Interviewer: The target is a cupin domain-containing protein from Geminicoccus, possibly a single domain of it: MTNPRPQAFDPDLAIPPEGEATLEGYASDDGVLTTGTWTHAGGRLSAEFAYDEVCILLSGHVRLTDHSGYTAEFKAGETFVIPKGFKGTWETIEPVLKHYVIFDPSRKTS

The starting binder is an antibody Fv: VH: QVQLQQSGAELVRPGTSVKVSCKASGYTFKYDVMQWIKQRPGQGLEWIGVIFSDYDLTDYNANFKGKATLTADKSSSIVYMQLSSLTSDDSAVYFCARGLGDDLFIFAYWGQGTTLTVSS VL: DVVMTQTPLSLPVSLGDQASISCSSSQSLLSPMFPTFLHWYLQKPGQSPKLLIYKVSNRYSGVPDRFSGSGSGTYFTLKISRVEAEDLGVYFCSQALYIPPTFGGGTKLEIK

The two are predicted to dock like this:
Amino acid sequence: MTNPRPQAFDPDLAIPPEGEATLEGYASDDGVLTTGTWTHAGGRLSAEFAYDEVCILLSGHVRLTDHSGYTAEFKAGETFVIPKGFKGTWETIEPVLKHYVIFDPSRKTS
Amino acid sequence: QVQLQQSGAELVRPGTSVKVSCKASGYTFKYDVMQWIKQRPGQGLEWIGVIFSDYDLTDYNANFKGKATLTADKSSSIVYMQLSSLTSDDSAVYFCARGLGDDLFIFAYWGQGTTLTVSS
Amino acid sequence: DVVMTQTPLSLPVSLGDQASISCSSSQSLLSPMFPTFLHWYLQKPGQSPKLLIYKVSNRYSGVPDRFSGSGSGTYFTLKISRVEAEDLGVYFCSQALYIPPTFGGGTKLEIK
């Protein structure tokens, strides 16, 4: 067996002219920690996060609004956390390229 | 028991405005959030918009921007929808509604509806 | 906006029959990141709509287990295993992944 080795996130996922796309990266053996890259061209989506997610926003502009009306915005260069249980809307104001890190203990495999 | 009580039917002339109310009662809501939905006679349903009273935030379907204005009186738990520059296309039943728990667009609670008739 | 198309427009049944209502969307409701926000409502004559099924297959509180929902992507089905008189009315599907949420045109369930 080879030693585990570091790997970079892939920054080159193209943003399609519409819709969203995902390129999966690393996954721990038990599935609890996963990483990847996500793109979204624009528009408003209903959002529900059943896990904690760290978002590293490489390009774009997003607005998140929760079920109470609380609103937060993030732009290229920012890193933010969406905590488990967030429900609301995700608005992609400018096309998004983001790296993500997901922590989800419910995915644990033995 | 959750109840959403809407104001009564309206008969109005074209070019005027009307204001419909919706009062929540019978349960303490976690948030002051209210949705509005239009139903034309014999037709489907169309989402108008939402008001988040706690943050004085509104969000509208593009088809209703400039037509509908949502406001709230936080002290009385009453939400209002004003419709302006009325035409016959605005004749419909209008519902206020609320989401299921924290889900904004799973419409679990509905008012009884307010019939608006716009006639010359 | 996402167009929701229901078939049939009218569904005549006898009490005790199985009924099946279809709903299709102009865009896929399958998201790599978010749940499938596809919901079903029943509007009885002279009443407001009432929630039946949310997120494809989850029955709302108080909804009998003779109602079931299924589907994925662009095609969804509501089934009633044994139609009762209280089930008559107009059924609407709704998508809420894309904002604005949109509704189907309705399917009237009525006695033959």

Where do they meet?

Designer: The light chain lies along target residues Arg44 to Phe49 and reaches Glu20 and Trp38. The heavy chain covers His67 to Tyr70 and forms salt bridges with Arg44 and Lys87. H: and L: mark the antibody's heavy and light chains, unprefixed residues are the target's, and numbering is sequential along each chain. All structures and binding changes here are computed, not measured.

Interviewer: The first step is L:Tyr98→Met, in CDR-L3. What happens?

Designer: Predicted affinity is higher, making this the best design so far. The tyrosine rests on Leu45, while methionine only grazes Arg44 and Leu45, so the contacts don't explain the gain.

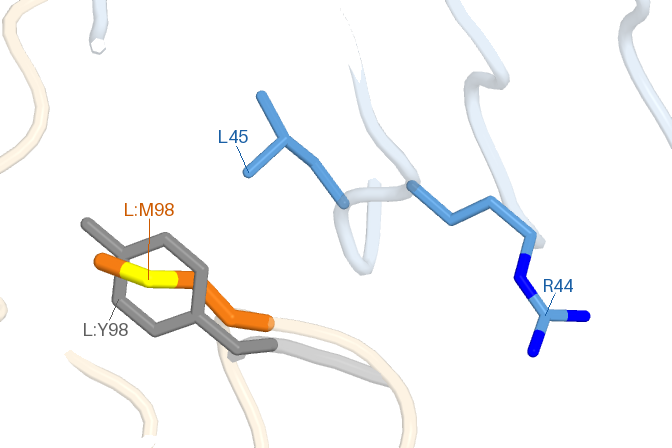
L:Tyr98→Met beside Arg44 and Leu45, with the old side chain gray, the new one orange and target residues blue. In every panel, a dashed line is a polar contact in that particular model; only those that persist from model to model count as bonds in the text.

Interviewer: Building on that, what about L:Phe37→Leu in CDR-L1?

Designer: The modelled interaction gets much weaker. Phenylalanine lies against Ser46, which leucine hardly reaches, and H:Asp102 loses contact with His67 and Lys87. The broad ring may support the fit of both chains.

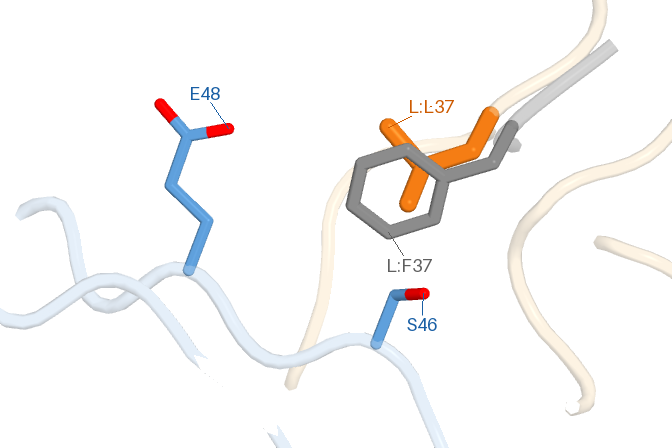
L:Phe37→Leu near Ser46 and Glu48.

Interviewer: And L:Leu97→Val, in CDR-L3?

Designer: That lowers predicted affinity. The backbone hydrogen bond with Ser46 survives, but contact with Leu45 goes. Valine is shorter and branches next to the backbone, which probably suits this spot less well.

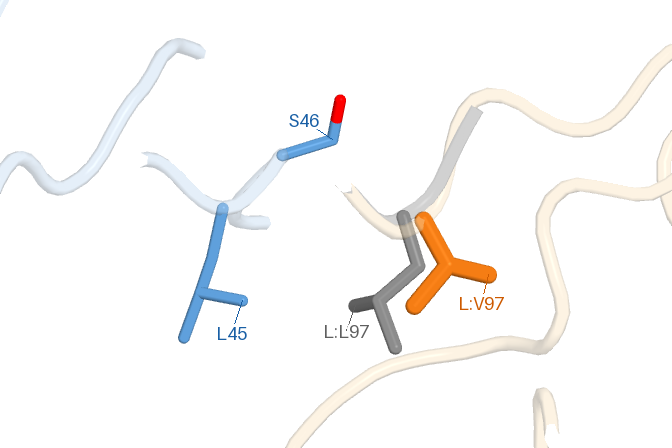
L:Leu97→Val with Leu45 and Ser46.

Interviewer: Suppose H:Asp59→Glu, H:Leu104→Ser and L:Leu97→Asn come together.

Designer: Predicted affinity is about the same, so none is kept. H:Glu59 preserves the Arg44 salt bridge, and H:Ser104, in CDR-H3, adds hydrogen bonding to the existing His67 contact. L:Asn97 holds the Ser46 backbone but lets go of Leu45. Gains and losses may cancel.

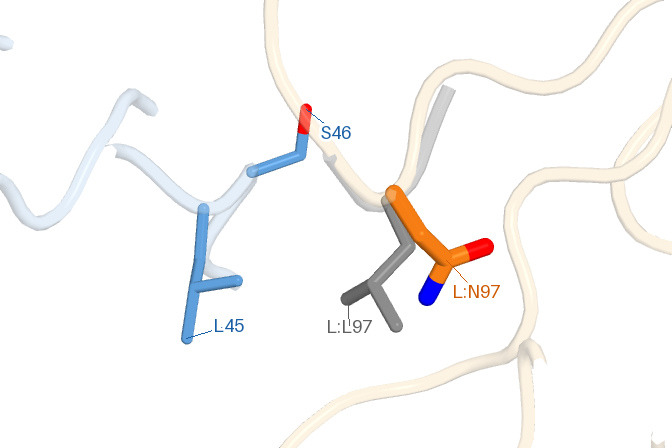
L:Leu97→Asn with Leu45 and Ser46.

Interviewer: How do H:Phe52→Leu, L:Ser31→Tyr and L:Phe34→Leu fare?

Designer: Together they weaken the modelled interaction. H:Leu52, in CDR-H2, loses Ser68. L:Tyr31 trades a hydrogen bond to Glu20 for packing against Glu20 and Leu45. L:Leu34 only skims the stretch where phenylalanine covers Leu45 and Ala47 to Phe49. Losing the rings plausibly costs surface contact, though no substitution is isolated.

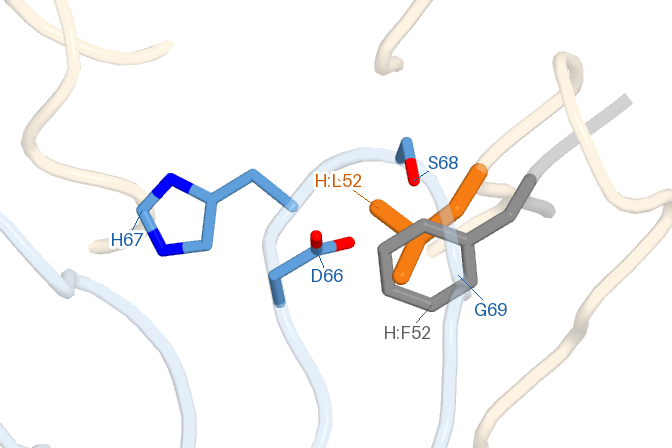
H:Phe52→Leu beside Asp66, His67, Ser68 and Gly69.

Interviewer: What does H:Phe105→Gly do in CDR-H3?

Designer: Predicted affinity drops. The ring only brushes Ser46 and Thr89, and glycine makes no lasting contact. Elsewhere, H:Tyr31 and H:Phe52 slip off Ser68, and the latter off Gly69, despite a new salt bridge from H:Asp102 to Lys87. The phenylalanine may brace neighbouring loops.

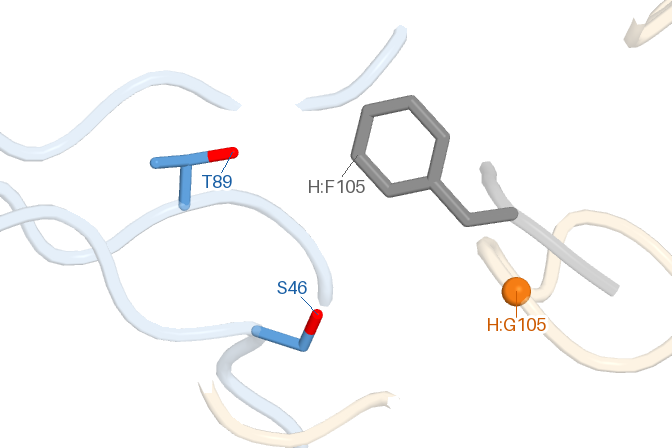
H:Phe105→Gly near Ser46 and Thr89.

Interviewer: Take H:Phe105→Tyr with L:Phe37→Leu and L:Ala96→Val.

Designer: The result is far lower predicted affinity. H:Tyr105 remains marginal to the interface, L:Val96 keeps alanine's backbone hydrogen bond to Ser46, and L:Leu37 again loses firm contact with that serine. The leucine causes a large drop alone, so it could account for this one.

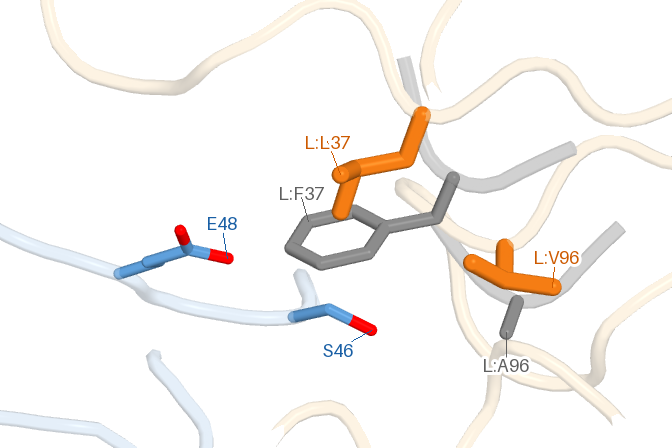
L:Phe37→Leu and L:Ala96→Val near Ser46 and Glu48.

Interviewer: What about H:Phe52→Tyr, H:Leu104→Phe and L:Pro35→Thr?

Designer: The modelled interaction becomes far weaker. H:Tyr52 keeps Gly69 but loses His67 and Ser68, while H:Phe104 meets His67 as leucine does. L:Thr35 largely withdraws from Glu48, and L:Ser31 and L:Pro32 leave Glu20. Removing a rigid proline could loosen CDR-L1, but the effects can't be separated.

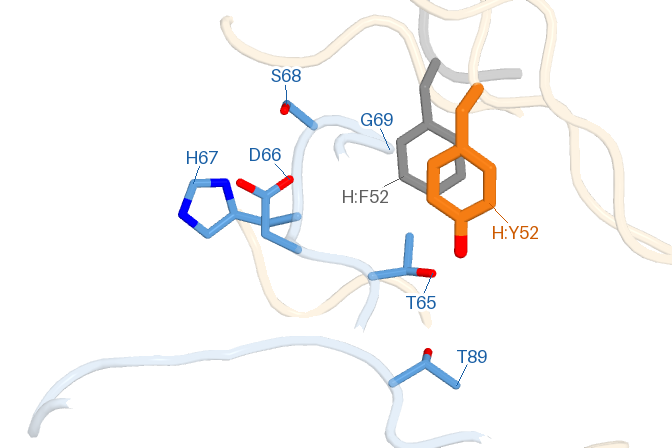
H:Phe52→Tyr with Thr65 to Gly69 and Thr89.

Interviewer: And H:Leu57→Asn, L:Met33→Glu and L:Ile99→Thr?

Designer: Predicted affinity falls steeply. H:Asn57 swaps packing on Gly69 for a hydrogen bond to its backbone. L:Thr99 holds Arg44 but loses Thr89. L:Glu33 gives up methionine's contacts with Phe49 and Trp90, hydrogen-bonds to Tyr51 and pairs with Lys98, yet sits close to Glu53. Repulsion between the acids and lost hydrophobic contact are both possible causes.

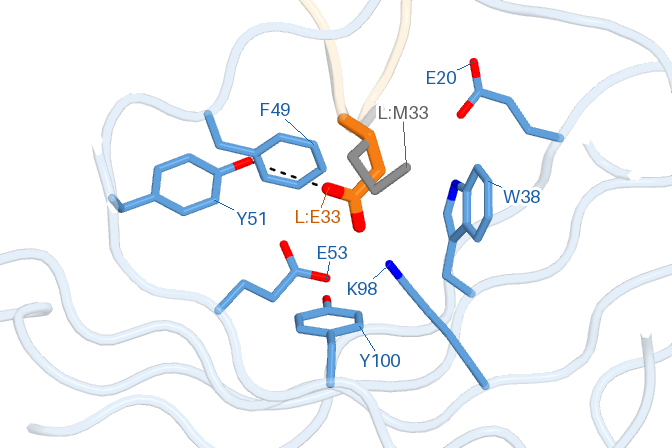
L:Met33→Glu among Trp38, Phe49, Tyr51, Glu53 and Lys98.

Interviewer: What comes of L:Pro32→Ala?

Designer: The modelled interaction is essentially unchanged, and proline stays. Alanine still touches Thr22 and replaces packing on Glu20 with a hydrogen bond from its backbone, which proline, lacking an amide hydrogen, cannot donate. Its neighbours pick up aromatic contacts, with no net benefit.

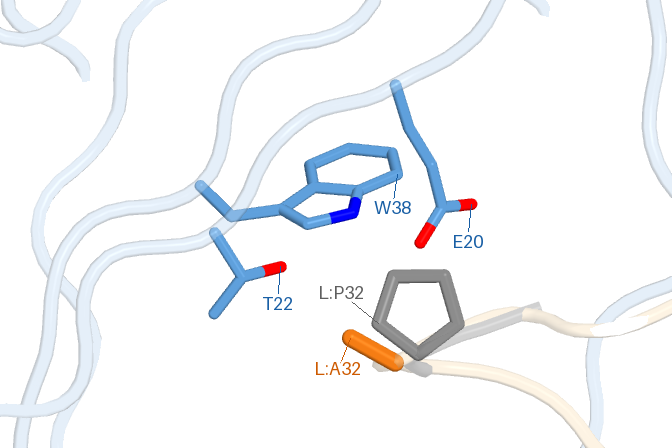
L:Pro32→Ala near Glu20, Thr22 and Trp38.

Interviewer: And H:Leu57→Asn by itself, in CDR-H2?

Designer: The modelled interaction gets stronger, and this becomes the best design so far. Leucine simply leans on Gly69, whereas asparagine hydrogen-bonds to its backbone. Glycine leaves its backbone accessible, which likely suits a small amide. The earlier combination's loss therefore probably comes from its light-chain substitutions.

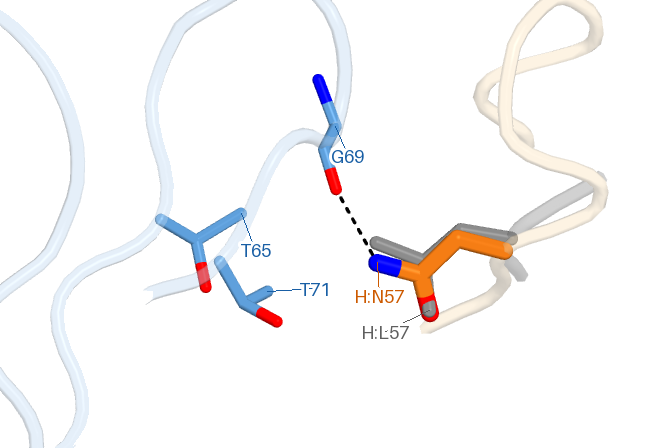
H:Leu57→Asn with Thr65, Gly69 and Thr71.

Interviewer: With that in place, how about L:Leu97→Tyr?

Designer: Predicted affinity holds about level, so leucine remains. Tyrosine keeps the Leu45 and Ser46 contacts and extends to hydrogen-bond with Glu20. But L:Ser31 and L:Pro32 lose Glu20, and L:Phe34 loses Leu45, so this looks like an exchange of contacts.

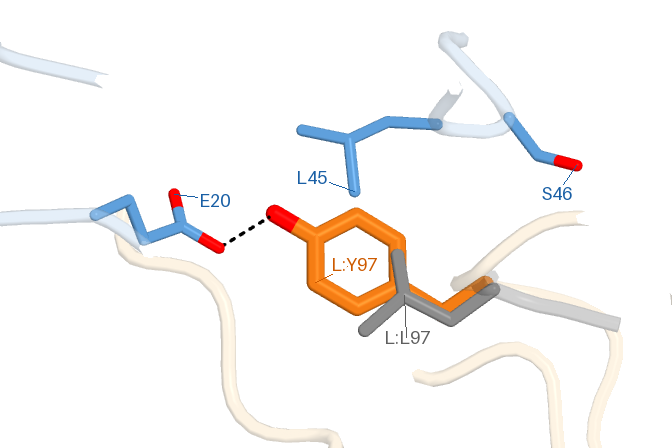
L:Leu97→Tyr with Glu20, Leu45 and Ser46.

Interviewer: What if H:Phe52→Tyr, L:Met33→Arg and L:Leu97→Tyr are combined?

Designer: Predicted affinity rises, and all three join the best design so far. H:Tyr52 keeps His67 to Gly69 and adds Thr65. L:Tyr97 again takes over Glu20. L:Arg33 leaves Trp38 to lie against Tyr51 and Tyr100 and form a salt bridge with Glu53, despite nearby Lys98. A long, positive side chain seems suited to an acid flanked by aromatic rings, but its share of the gain is unknown.

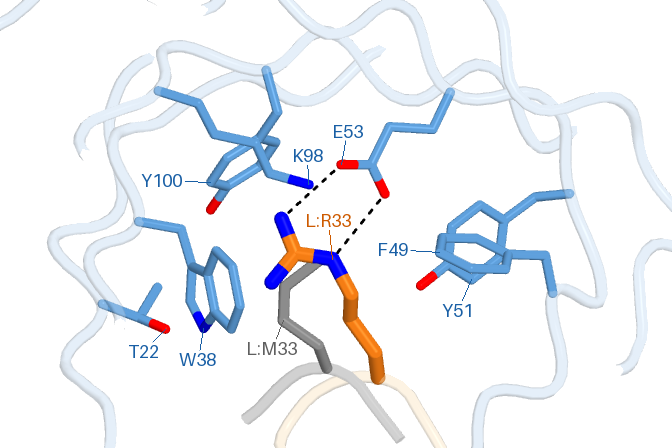
L:Met33→Arg among Trp38, Tyr51, Glu53, Lys98 and Tyr100.

Interviewer: From there, what do H:Tyr31→His, H:Tyr55→Lys and L:Tyr97→Leu do?

Designer: They give a weaker modelled interaction. H:His31, in CDR-H1, retains His67 and Ser68, but H:Lys55 loses Ser68. L:Leu97 hands Glu20 back to L:Ser31 and L:Pro32, and L:Arg33 loses Tyr51. Leucine and tyrosine are comparable at L:97 earlier, which may implicate the heavy chain, although the surroundings now differ.

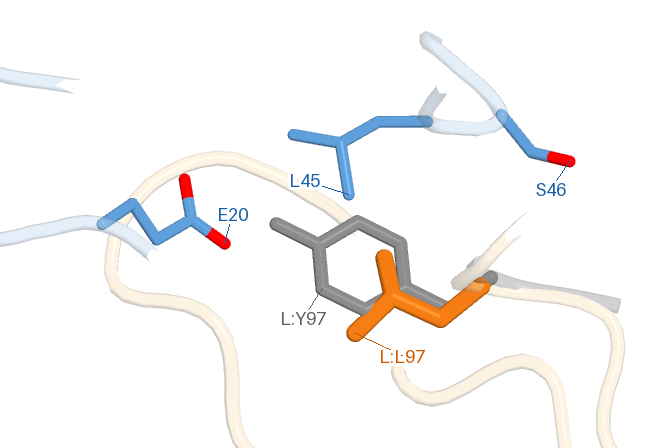
L:Tyr97→Leu with Glu20, Leu45 and Ser46.

Interviewer: How does L:Ala96→Arg do in CDR-L3?

Designer: Predicted affinity is lower. Arginine keeps the backbone hydrogen bond to Ser46, presses against that residue and adds a salt bridge with Glu48. However, L:Pro35 loses Glu48, and H:Asp103 loses its salt bridge with Lys87. The bulky side chain may disrupt more than it adds, especially as L:Lys55 already pairs with Glu48.

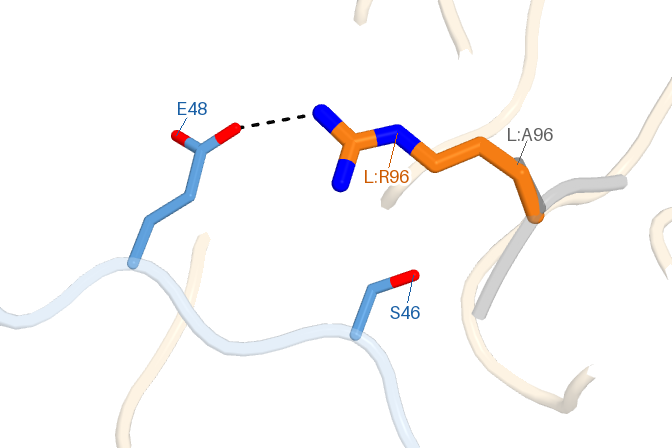
L:Ala96→Arg with Ser46 and Glu48.

Interviewer: And L:Tyr97→Thr?

Designer: The modelled interaction weakens. The backbone bond with Ser46 remains, without tyrosine's contacts to Glu20 and Leu45. Threonine is short and branched like valine, and probably shares its difficulty.

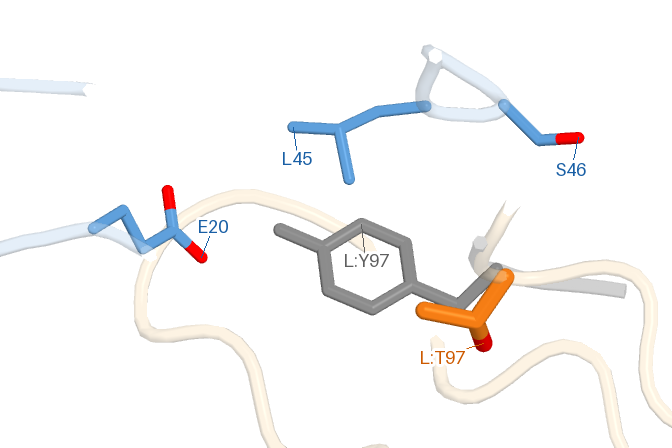
L:Tyr97→Thr with Glu20, Leu45 and Ser46.

Interviewer: What about L:Phe34→Tyr?

Designer: Predicted affinity goes down. Both rings lie against Ala47, Glu48 and Phe49, so the contacts offer no explanation. The hydroxyl may be partly buried without a partner.

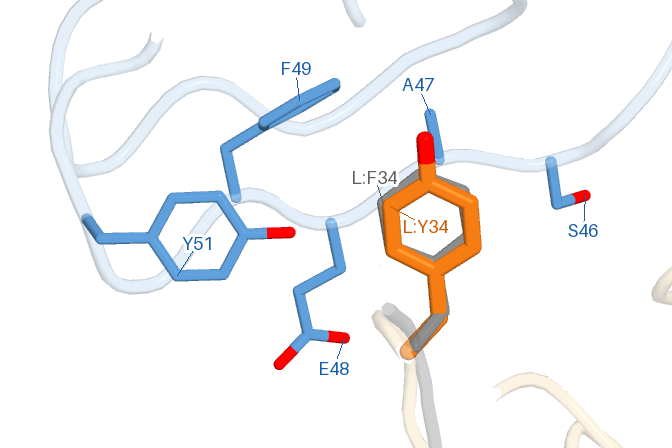
L:Phe34→Tyr beside Ala47, Glu48, Phe49 and Tyr51.

Interviewer: Which design is best overall?

Designer: It carries H:Phe52→Tyr, H:Leu57→Asn, L:Met33→Arg, L:Leu97→Tyr and L:Tyr98→Met. Its predicted affinity is far higher than the starting binder's, and its interface is modelled with confidence.

Its sequence is: VH: QVQLQQSGAELVRPGTSVKVSCKASGYTFKYDVMQWIKQRPGQGLEWIGVIYSDYDNTDYNANFKGKATLTADKSSSIVYMQLSSLTSDDSAVYFCARGLGDDLFIFAYWGQGTTLTVSS VL: DVVMTQTPLSLPVSLGDQASISCSSSQSLLSPRFPTFLHWYLQKPGQSPKLLIYKVSNRYSGVPDRFSGSGSGTYFTLKISRVEAEDLGVYFCSQAYMIPPTFGGGTKLEIK

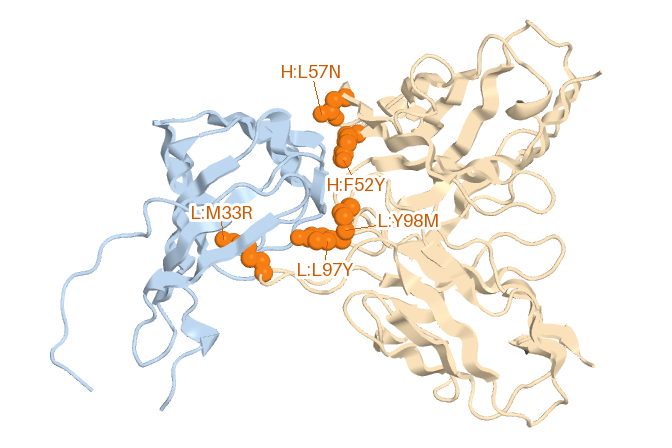
The final complex, with the target pale blue, the binder pale orange and side chains that differ from the start as orange spheres.

Interviewer: So what does this target want from a binder?

Designer: The predictions favor backbone hydrogen bonds from CDR-L3 to Arg44 and Ser46, with hydrophobic support around them. That means alanine at L:96, leucine or tyrosine at L:97 to reach Leu45, methionine over tyrosine at L:98, isoleucine at L:99 and phenylalanines at L:34 and L:37.

On the His67 loop, they favor asparagine at H:57 for the Gly69 backbone, alongside aromatic rings at H:31, H:52 and H:55. Around the site, H:Asp59 pairs with Arg44, H:Asp103 with Lys87, L:Lys55 with Glu48 and L:Arg33 with Glu53. The evidence for those rings and for L:Arg33 and L:Ile99 comes only from combined substitutions.

They disfavor leucine at L:37 most clearly, along with valine or threonine at L:97, arginine at L:96, tyrosine at L:34, glycine at H:105 and possibly an acid at L:33. An added hydrogen bond or salt bridge may bring no predicted gain when it displaces existing contacts.